# Mutating an antibody against a bacterial PepSY domain

A tyrosine sits among lysines on the β-strands of our target, a bacterial PepSY domain-containing protein. The binder facing it is an antibody Fv.

Target: MKQLVIGLALLGVASSAYAKKDCTNEPKEKWMQEAEFKKKVEAEGYKITKFKQPGTCYEIYGTNKDGKKVEIYFNPVDGSIVKEK

Starting design: VH: EVQLVQSGAEVKKPGASVKVSCKASGYTFDDSDFHWVRQAPGQGLEWIGGIDLSIDTTKYRQKFQGRVTMTADTSTSTVYMELSSLRSEDTAVYYCARPDHEDLDGGWIDGLRVWGQGTLVTVSS VL: DVQVTQSPSSLSASVGDRVTITCRSSQSLTNSFGYTDLSWYLHKPGKAPQLLIYEVSNRASGVPDRFSGSGSGTDFTLTISSLQPEDFATYYCMQDLNKSYTFGQGTKVEIK

Here is the predicted structure of the unmutated complex.
């Protein structure tokens, strides 16, 4: 009997039925606006081909400053990288 | 080549649960998102939900919220969909699908390009 | 929720006909980055759906050039310029809004 008692109703399924790892717990009011985020990321040398907002993340598809293809999930509050593929 | 292979057909009684598997091969599993789509007899395609393994996040269509759970097992490269409190209207062919982020043309294909063969789930009393 | 409605629900056509199917969404599908994520699928009984068109107008690999997509904002069109015997199927548009998907109700293309 393990973390199947995960949180209240989840009852600790450890390799659990629920995935619960987003980019931020902050409400949307605290997120950078998309235009501000775009400007920040482009200033860091990325070219954005596609943009999506999965869960609590900003996700880009594009190229980095070296021209390499990237897919990156960002924390929308501070623009930090959460996951880079 | 990227392939999705689903578990076999299931017959269930109302009130039971079903868990359908979808085994992936030919790409990096833990960087993918996977989606479940069903078609009931005489009906159109219906998205149930998806799992984004890049950020360990699930998202479900509201009508399934509370009855569906999507999970993954990285060691076997398999995603699962479990639907509980089954009703006769849940009789359908269930498909897993994903975008093809491994496109060799250097682009991203956003549509659901890779599909499993489908799993018939029959709910009858 | 975004709603996506196809027209017509069904049609009868002959080989060689030009077929046009429309898809209308309840809100604009173009995001603030100018990206529009609407796709079209072909589905035959007993087979998995097949991606035809992604991002409004891009043909998926292996899809014949008789299939084309167009549109913007809330109104989108799939055109089959000269219907072939293998094209009798049900067609769906699908919107992808931040990896939440919505299919239209489908358009069945039947042999006349």
């Amino acid at each position: 009997m393990k973390q199947l008692v995960i949180g209240l109703a989840l009852l600790g399924v450890a390799s659990s039925a629920y995935a619960k790892k987003d980019c931020t717990n902050e409400p949307k009011e605290k997120w950078m606006q998309e235009a501000e985020f775009k400007k920040k990321v482009e200033a860091e040398g990325y070219k954005i081909t596609k943009f999506k907002q999965p869960g609590t993340c900003y996700e880009i598809y594009g190229t980095n400053k070296d021209g390499k293809k990237v897919e990156i999930y960002f924390n929308p509050v501070d623009g930090s990288i959460v996951k880079e593929k | 080549e990227v392939q999705l292979v689903q578990s076999g057909a299931e017959v269930k009684k109302p009130g039971a649960s079903v868990k359908v598997s979808c085994k992936a091969s030919g790409y990096t599993f833990d960087d993918s998102d996977f989606h479940w789509v069903r078609q009931a007899p005489g009906q159109g395609l219906e998205w149930i939900g998806g799992i984004d393994l890049s950020i360990d996040t699930t998202k479900y269509r509201q009508k399934f919220q509370g009855r569906v759970t999507m999970t993954a097992d990285t060691s076997t490269s398999t995603v699962y969909m479990e639907l509980s409190s089954l009703r006769s209207e849940d009789t359908a062919v269930y498909y897993c699908a994903r975008p093809d982020h491994e496109d060799l043309d250097g682009g991203w294909i956003d549509g659901l390009r890779v599909w499993g063969q489908g799993t018939l789930v029959t709910v009858s009393s | 929720d975004v709603q996506v409605t196809q027209s017509p629900s069904s049609l009868s056509a002959s080989v060689g006909d030009r077929v046009t199917i429309t898809c209308r969404s309840s809100q604009s599908l173009t995001n603030s980055f100018g990206y529009t994520d609407l796709s079209w699928y072909l589905h035959k009984p007993g087979k998995a759906p097949q991606l035809l068109i992604y991002e409004v107008s891009n043909r998926a690999s292996g899809v014949p050039d008789r299939f084309s997509g167009s549109g913007s904002g809330t109104d989108f069109t799939l055109t089959i310029s000269s219907l072939q015997p293998e094209d009798f199927a049900t067609y769906y548009c699908m919107q992808d809004l931040n990896k939440s998907y919505t299919f239209g109700q489908g358009t069945k293309v039947e042999i006349k």

Nothing here is measured in a lab: structures and outcomes are all computed predictions.

HC and LC mark the binder's heavy and light chains, numbered sequentially, and H1–H3 and L1–L3 are their CDR loops. Unprefixed residues, like that tyrosine, Y61, are the target's. Each trial mutates the baseline, the best design so far, and only improvements carry forward.

## Trial 1: HC S54E, I55M, G107S; LC F33K

Problem: In H2, HC S54 and HC I55 rest against Y73, while HC G107 grazes K69. In L1, LC F33 covers K38, I48 and F51. What do added charges and longer side chains do?

Solution: The variant is predicted to bind far more weakly, with no reliable pose. Lysine may suit the greasy I48/F51 patch poorly.

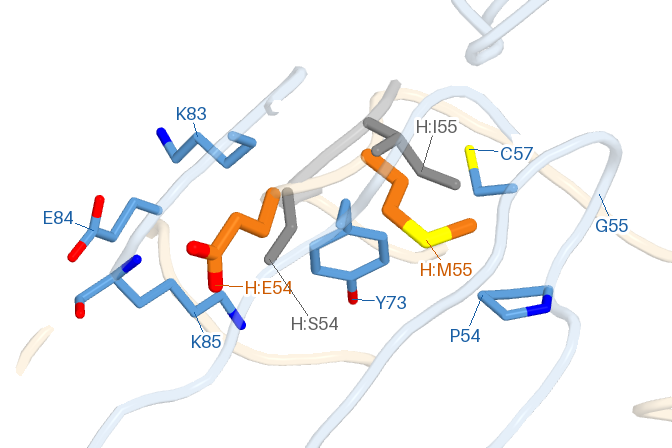
HC I55M and S54E overlaid on the baseline pose near Y73, with old side chains gray, new ones orange and target residues blue. Each close-up shows one of several predicted models, with close polar atoms joined by dashes; the text counts only contacts that most of the models share.

## Trial 2: HC D52I; LC S32M

Problem: HC D52 (H2) hydrogen-bonds to Y73, and LC S32 (L1) to E34. Can hydrophobic residues substitute?

Solution: The pair is expected to reduce affinity. The pose is uncertain, but neither side chain can reproduce those bonds.

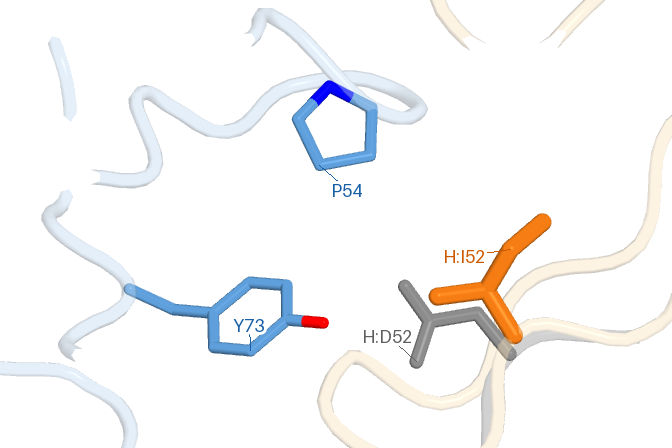
HC D52I overlaid on the baseline pose near P54 and Y73.

## Trial 3: HC D110R; LC F33G

Problem: HC D110 (H3) forms salt bridges with K50 and K52, and LC F33 lies against F51. What if the charge flips and the ring goes?

Solution: A much weaker binder is expected, with no dependable pose. Repulsion from the lysines and lost packing are plausible causes.

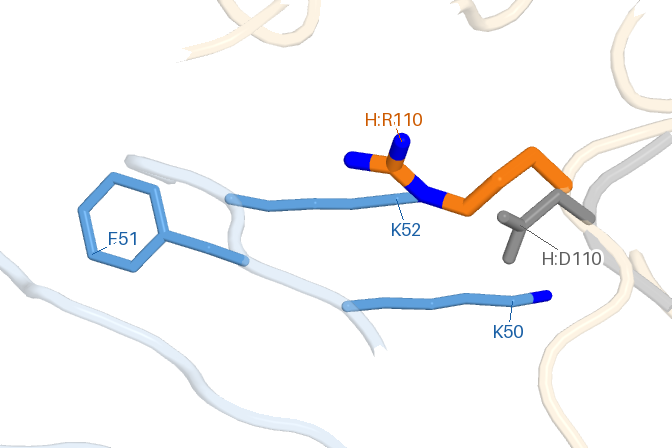
HC D110R overlaid on the baseline pose near K50 and K52.

## Trial 4: HC D31Q, T57S; LC F33L, N98D

Problem: HC D31 (H1) pairs with K83, HC T57 (H2) bonds to D22, LC F33 meets F51, and LC N98 (L3) holds Q53's backbone. How do modest substitutions fare?

Solution: They are predicted to bind more weakly together. An unresolved pose leaves the cause open.

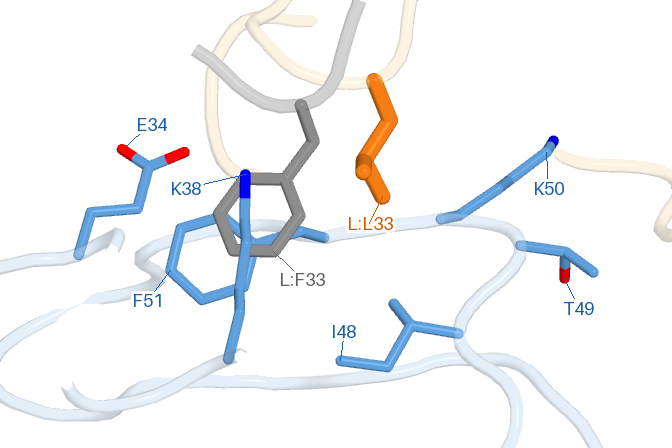
LC F33L beside K38, I48 and F51.

## Trial 5: HC D31Q, D52L, H101D, G107S

Problem: HC D31 engages K83 and K85, and HC D52 bonds to Y73. In H3, HC H101 brushes Y61, E71 and K85, and HC G107 skims K69. Does relocating negative charge matter?

Solution: Predicted affinity is about unchanged. HC D101 gains a salt bridge to K85, perhaps offsetting the lost bonds to K83 and Y73.

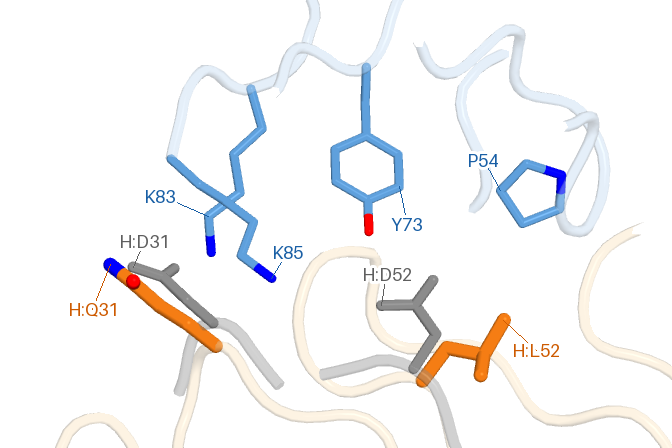
HC D31Q and D52L near Y73, K83 and K85.

## Trial 6: HC D52W, S54Y, H101G; LC K99M

Problem: HC D52, HC S54 and LC K99 (L3) all contact Y73, the last also pairing with E59, while HC H101 grazes Y61. What does a more aromatic, less charged surface do?

Solution: It is expected to bind about as tightly. The pose differs, with HC Y54 against Y61, K69 and V70, so new packing may compensate for the lost salt bridge.

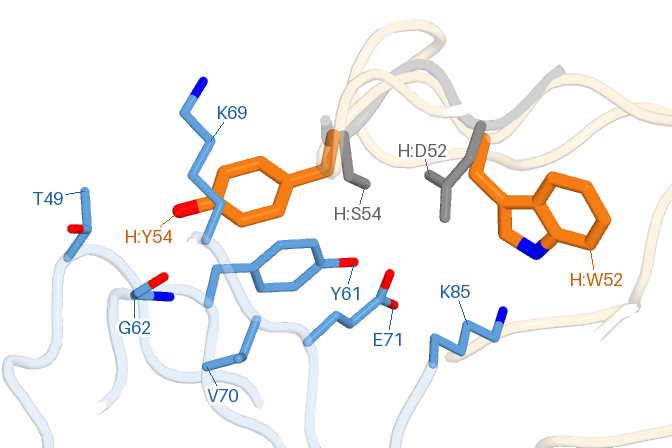
HC S54Y and D52W near Y61 and K85, with the baseline overlaid on the new pose.

## Trial 7: HC G106F; LC N31D, S32K, F33H

Problem: LC N31 bonds to F51's backbone, LC S32 bonds to E34, and LC F33 covers I48. HC G106 (H3) skims K69. What follows from rewriting all four?

Solution: Little change in affinity is predicted. The antibody docks differently, placing LC H33 on I81 and V82 and HC F106 on K20, so this says little about the original site.

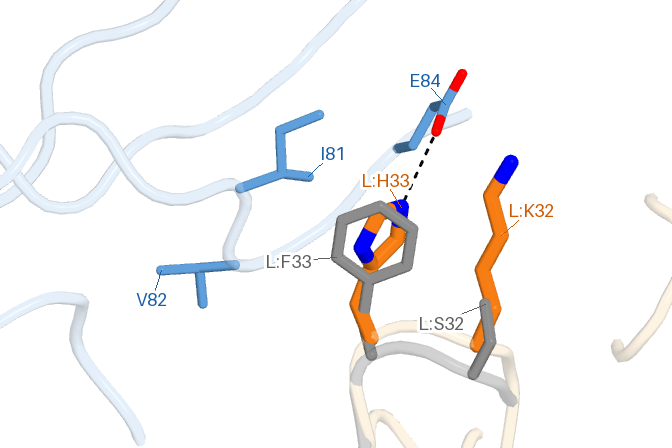
LC F33H and S32K near I81, V82 and E84, with the baseline overlaid on the new pose.

## Trial 8: HC D56E, T58S, G106A; LC N31R

Problem: In H2, HC D56 grazes K20 and HC T58 has no lasting contact. HC G106 brushes K69, and LC N31 holds F51's backbone. How do three small changes and an arginine fare?

Solution: They are expected to reduce affinity sharply. No clear pose emerges, though arginine may be unwelcome near the target's lysines.

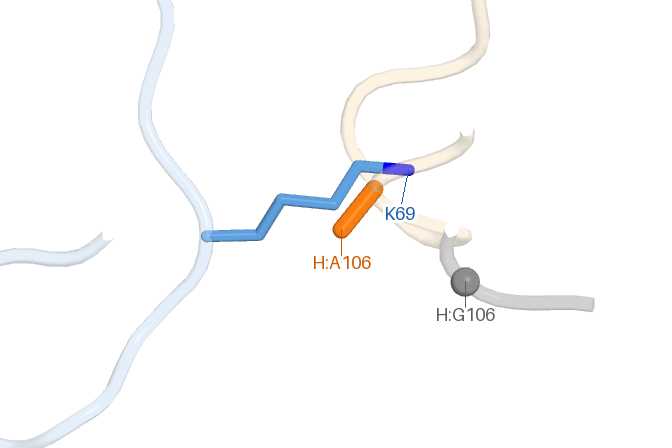
HC G106A overlaid on the baseline pose near K69.

## Trial 9: HC W108Y; LC S32D, E55Y, D96G

Problem: HC W108 (H3) lies across Y61, G62 and K69. LC S32 bonds to E34, LC E55 (L2) grazes K50, and LC D96 (L3) pairs with K52. What about a smaller ring and rearranged acids?

Solution: This is expected to be a weaker binder. Its pose is unreliable, but reduced packing and removing a partner of K52 could contribute.

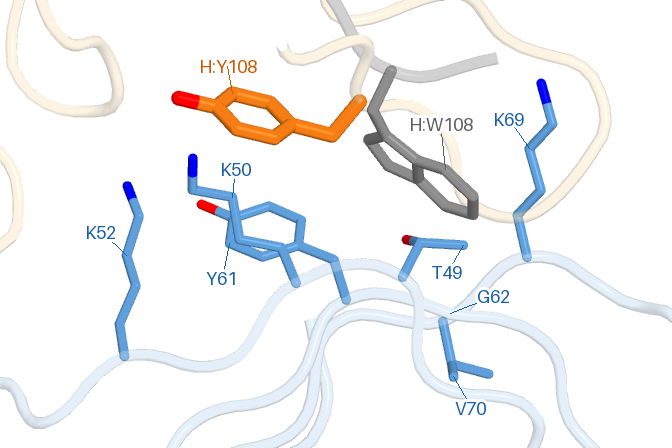
HC W108Y beside Y61, G62 and K69.

## Trial 10: HC W108E; LC F33K

Problem: HC W108 rests on Y61, and LC F33 on I48 and F51. Can charges replace these rings?

Solution: The variant is predicted to bind much more weakly. No pose is trustworthy, probably because both hydrophobic contacts are stripped away.

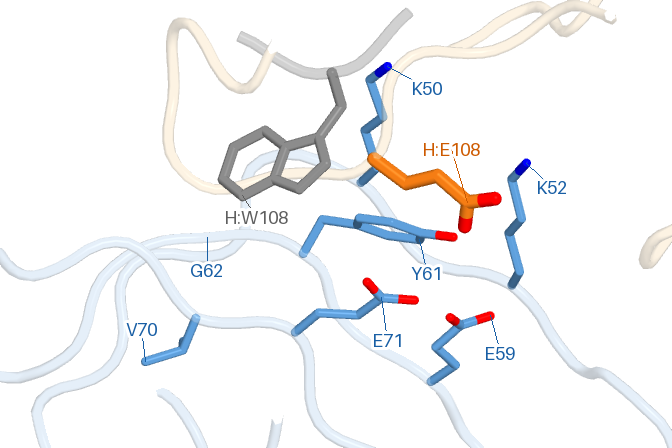
HC W108E overlaid on the baseline pose near K50 and Y61.

## Trial 11: HC S54V, I55L, W108S, D110E

Problem: HC S54 and HC I55 touch Y73, HC W108 covers Y61, and HC D110 bridges K50 and K52. What does reshaping both loops do?

Solution: Reduced affinity is expected, and the pose is uncertain. Losing tryptophan's broad surface is a likely cause, though not an isolated one.

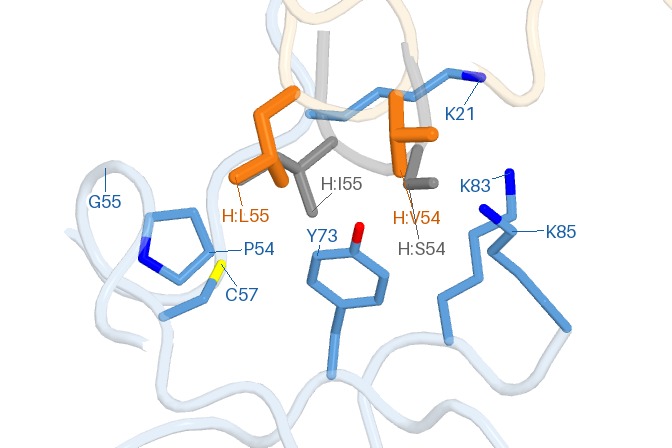
HC I55L and S54V near P54, C57 and Y73.

## Trial 12: HC T58L, D110E; LC F33E, N98Q

Problem: HC T58 lacks a steady partner, HC D110 pairs with K50 and K52, LC F33 meets K38 and I48, and LC N98 holds Q53. Does another acid suit this basic site?

Solution: The design is predicted to bind more weakly, without a settled pose. Glutamate might complement K38 but probably cannot replace the ring's packing.

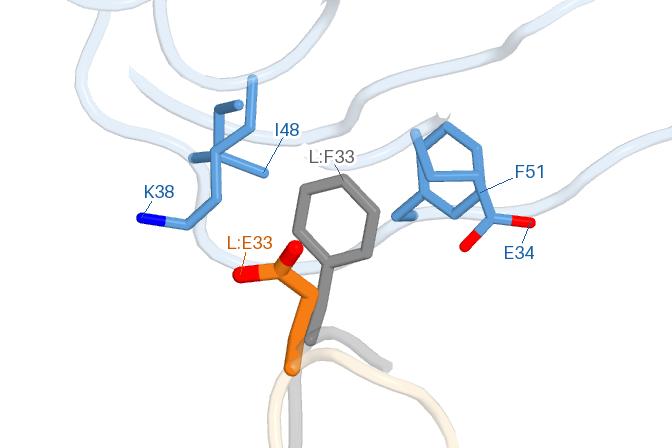
LC F33E overlaid on the baseline pose near K38, I48 and F51.

## Trial 13: HC S54A, T57S

Problem: HC S54 touches Y73 and hydrogen-bonds to K85, while HC T57 bonds to D22. What does trimming both do?

Solution: The pair is expected to enhance affinity and joins the baseline. HC A54 nestles against Y73 and K85, while HC S57 only brushes K20 and D22. A small nonpolar group may fit that spot better, but neither mutation is tested alone.

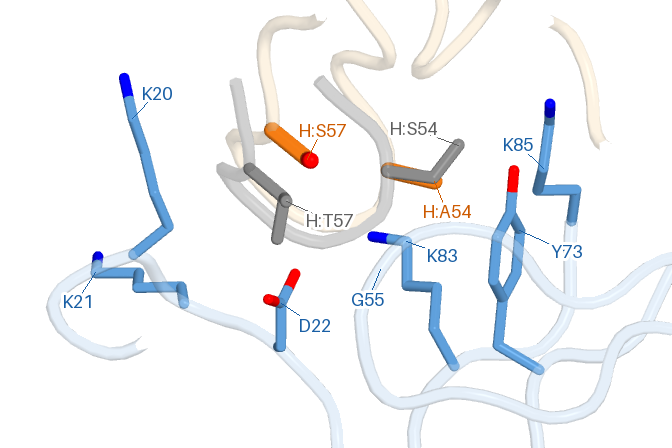
HC S54A and T57S near D22, Y73 and K85.

## Trial 14: HC I55L, S57F; LC D37E, E55F

Problem: HC I55 contacts P54, C57 and Y73, and HC S57 skims D22. LC D37 (L1) and LC E55 now both pair with K50. Is there room for more bulk?

Solution: A weaker binder is expected. In a different pose, HC L55 reaches V70, LC E37 pairs with K83, and LC F55 meets V82. These contacts apparently do not repay the lost K50 bridges.

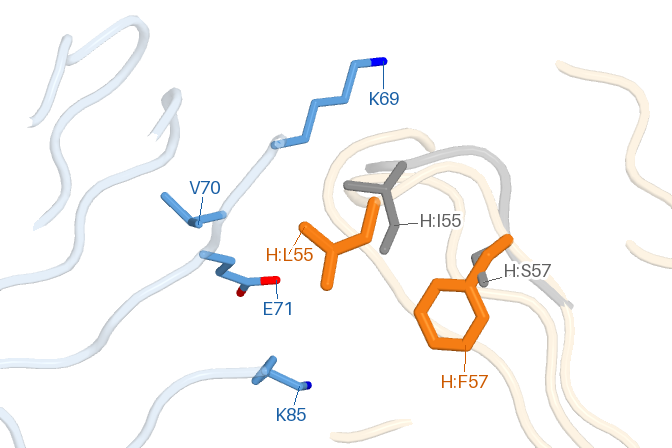
HC I55L and S57F with K69, V70, E71 and K85, the baseline overlaid on the new pose.

## Trial 15: HC P99F, H101T, I109L; LC Y35N

Problem: In H3, HC P99 and HC I109 make no lasting contact, while HC H101 touches Y61 and bonds to K69. LC Y35 (L1) bonds to I48's backbone and leans on T49 and K50. What happens when H3 gains a phenyl ring and L1 loses one?

Solution: The variant is predicted to bind far more tightly and becomes the baseline. HC F99 and HC T101 press against Y61, the threonine also hydrogen-bonding to E71. LC N35 bonds to the backbone of T49 and F51, and HC G106 gains a backbone bond to K69.

HC L109 still has no steady partner, and some packing at Y73 and E34 is lost. Enclosing Y61 and satisfying a strand's exposed backbone probably outweigh that, though no single mutation can take the credit.

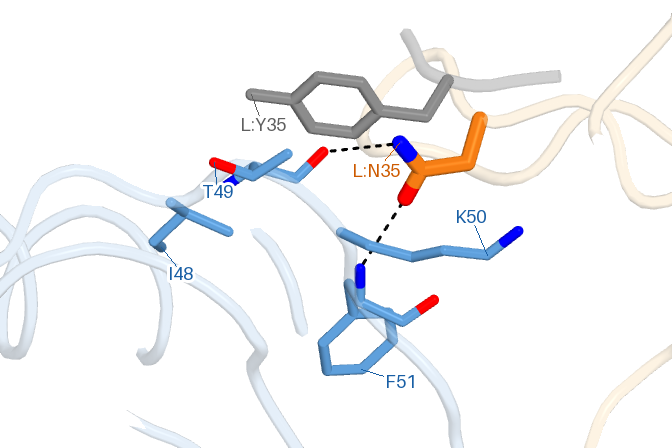
LC Y35N beside I48, T49, K50 and F51.

## Trial 16: HC D31E, T101I; LC F33S, D37Y

Problem: HC D31 pairs with K83, HC T101 bonds to E71, LC F33 covers I48 and F51, and LC D37 bridges K50 and K52. Can polar and nonpolar roles be reshuffled?

Solution: These mutations are expected to reduce affinity greatly. The pose shifts, and although HC E31 keeps its bridge, HC I101 loses the E71 bond, LC S33 hardly reaches the patch, and LC Y37 trades its salt bridges for neutral contacts with F51 and K52. The losses probably add up.

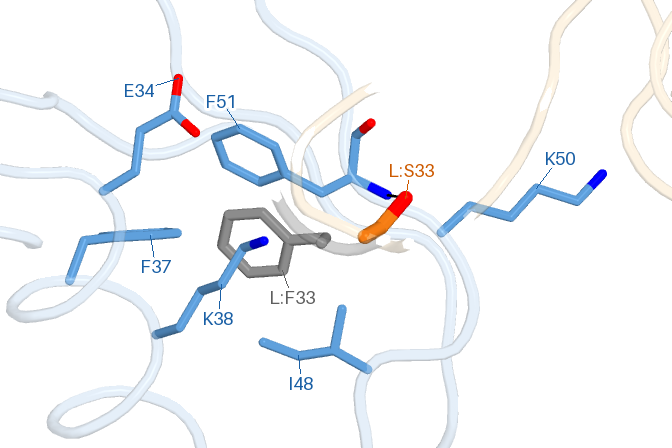
LC F33S near K38, I48 and F51.

## The resulting design

The best design comes from trial 15: VH: EVQLVQSGAEVKKPGASVKVSCKASGYTFDDSDFHWVRQAPGQGLEWIGGIDLAIDSTKYRQKFQGRVTMTADTSTSTVYMELSSLRSEDTAVYYCARFDTEDLDGGWLDGLRVWGQGTLVTVSS VL: DVQVTQSPSSLSASVGDRVTITCRSSQSLTNSFGNTDLSWYLHKPGKAPQLLIYEVSNRASGVPDRFSGSGSGTDFTLTISSLQPEDFATYYCMQDLNKSYTFGQGTKVEIK

It carries HC S54A, T57S, P99F, H101T and I109L, plus LC Y35N. It is predicted to bind far more tightly than the start, with moderate confidence in the modelled interface.

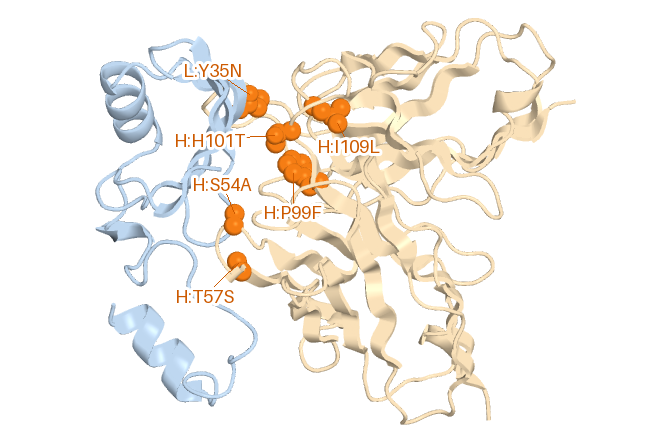
The final complex, with the target pale blue, the binder pale orange and mutated side chains as orange spheres.

## What this target wants

The predictions favor aromatic packing in two places: HC F99 and HC W108 around Y61, and LC F33 over I48 and F51. They also favor acids facing K50 and K52, supplied by HC D110 and LC D37, E55 and D96.

Short polar side chains complete the modelled fit, with LC N31 and LC N35 bonding to strand backbone and HC T101 to E71. Beside Y73, the favored design uses a small alanine at HC 54.

The predictions argue against shrinking HC W108, putting charged or tiny residues at LC 33, and removing or reversing the acids around K50 and K52. Because every trial combines mutations, these preferences remain inferences.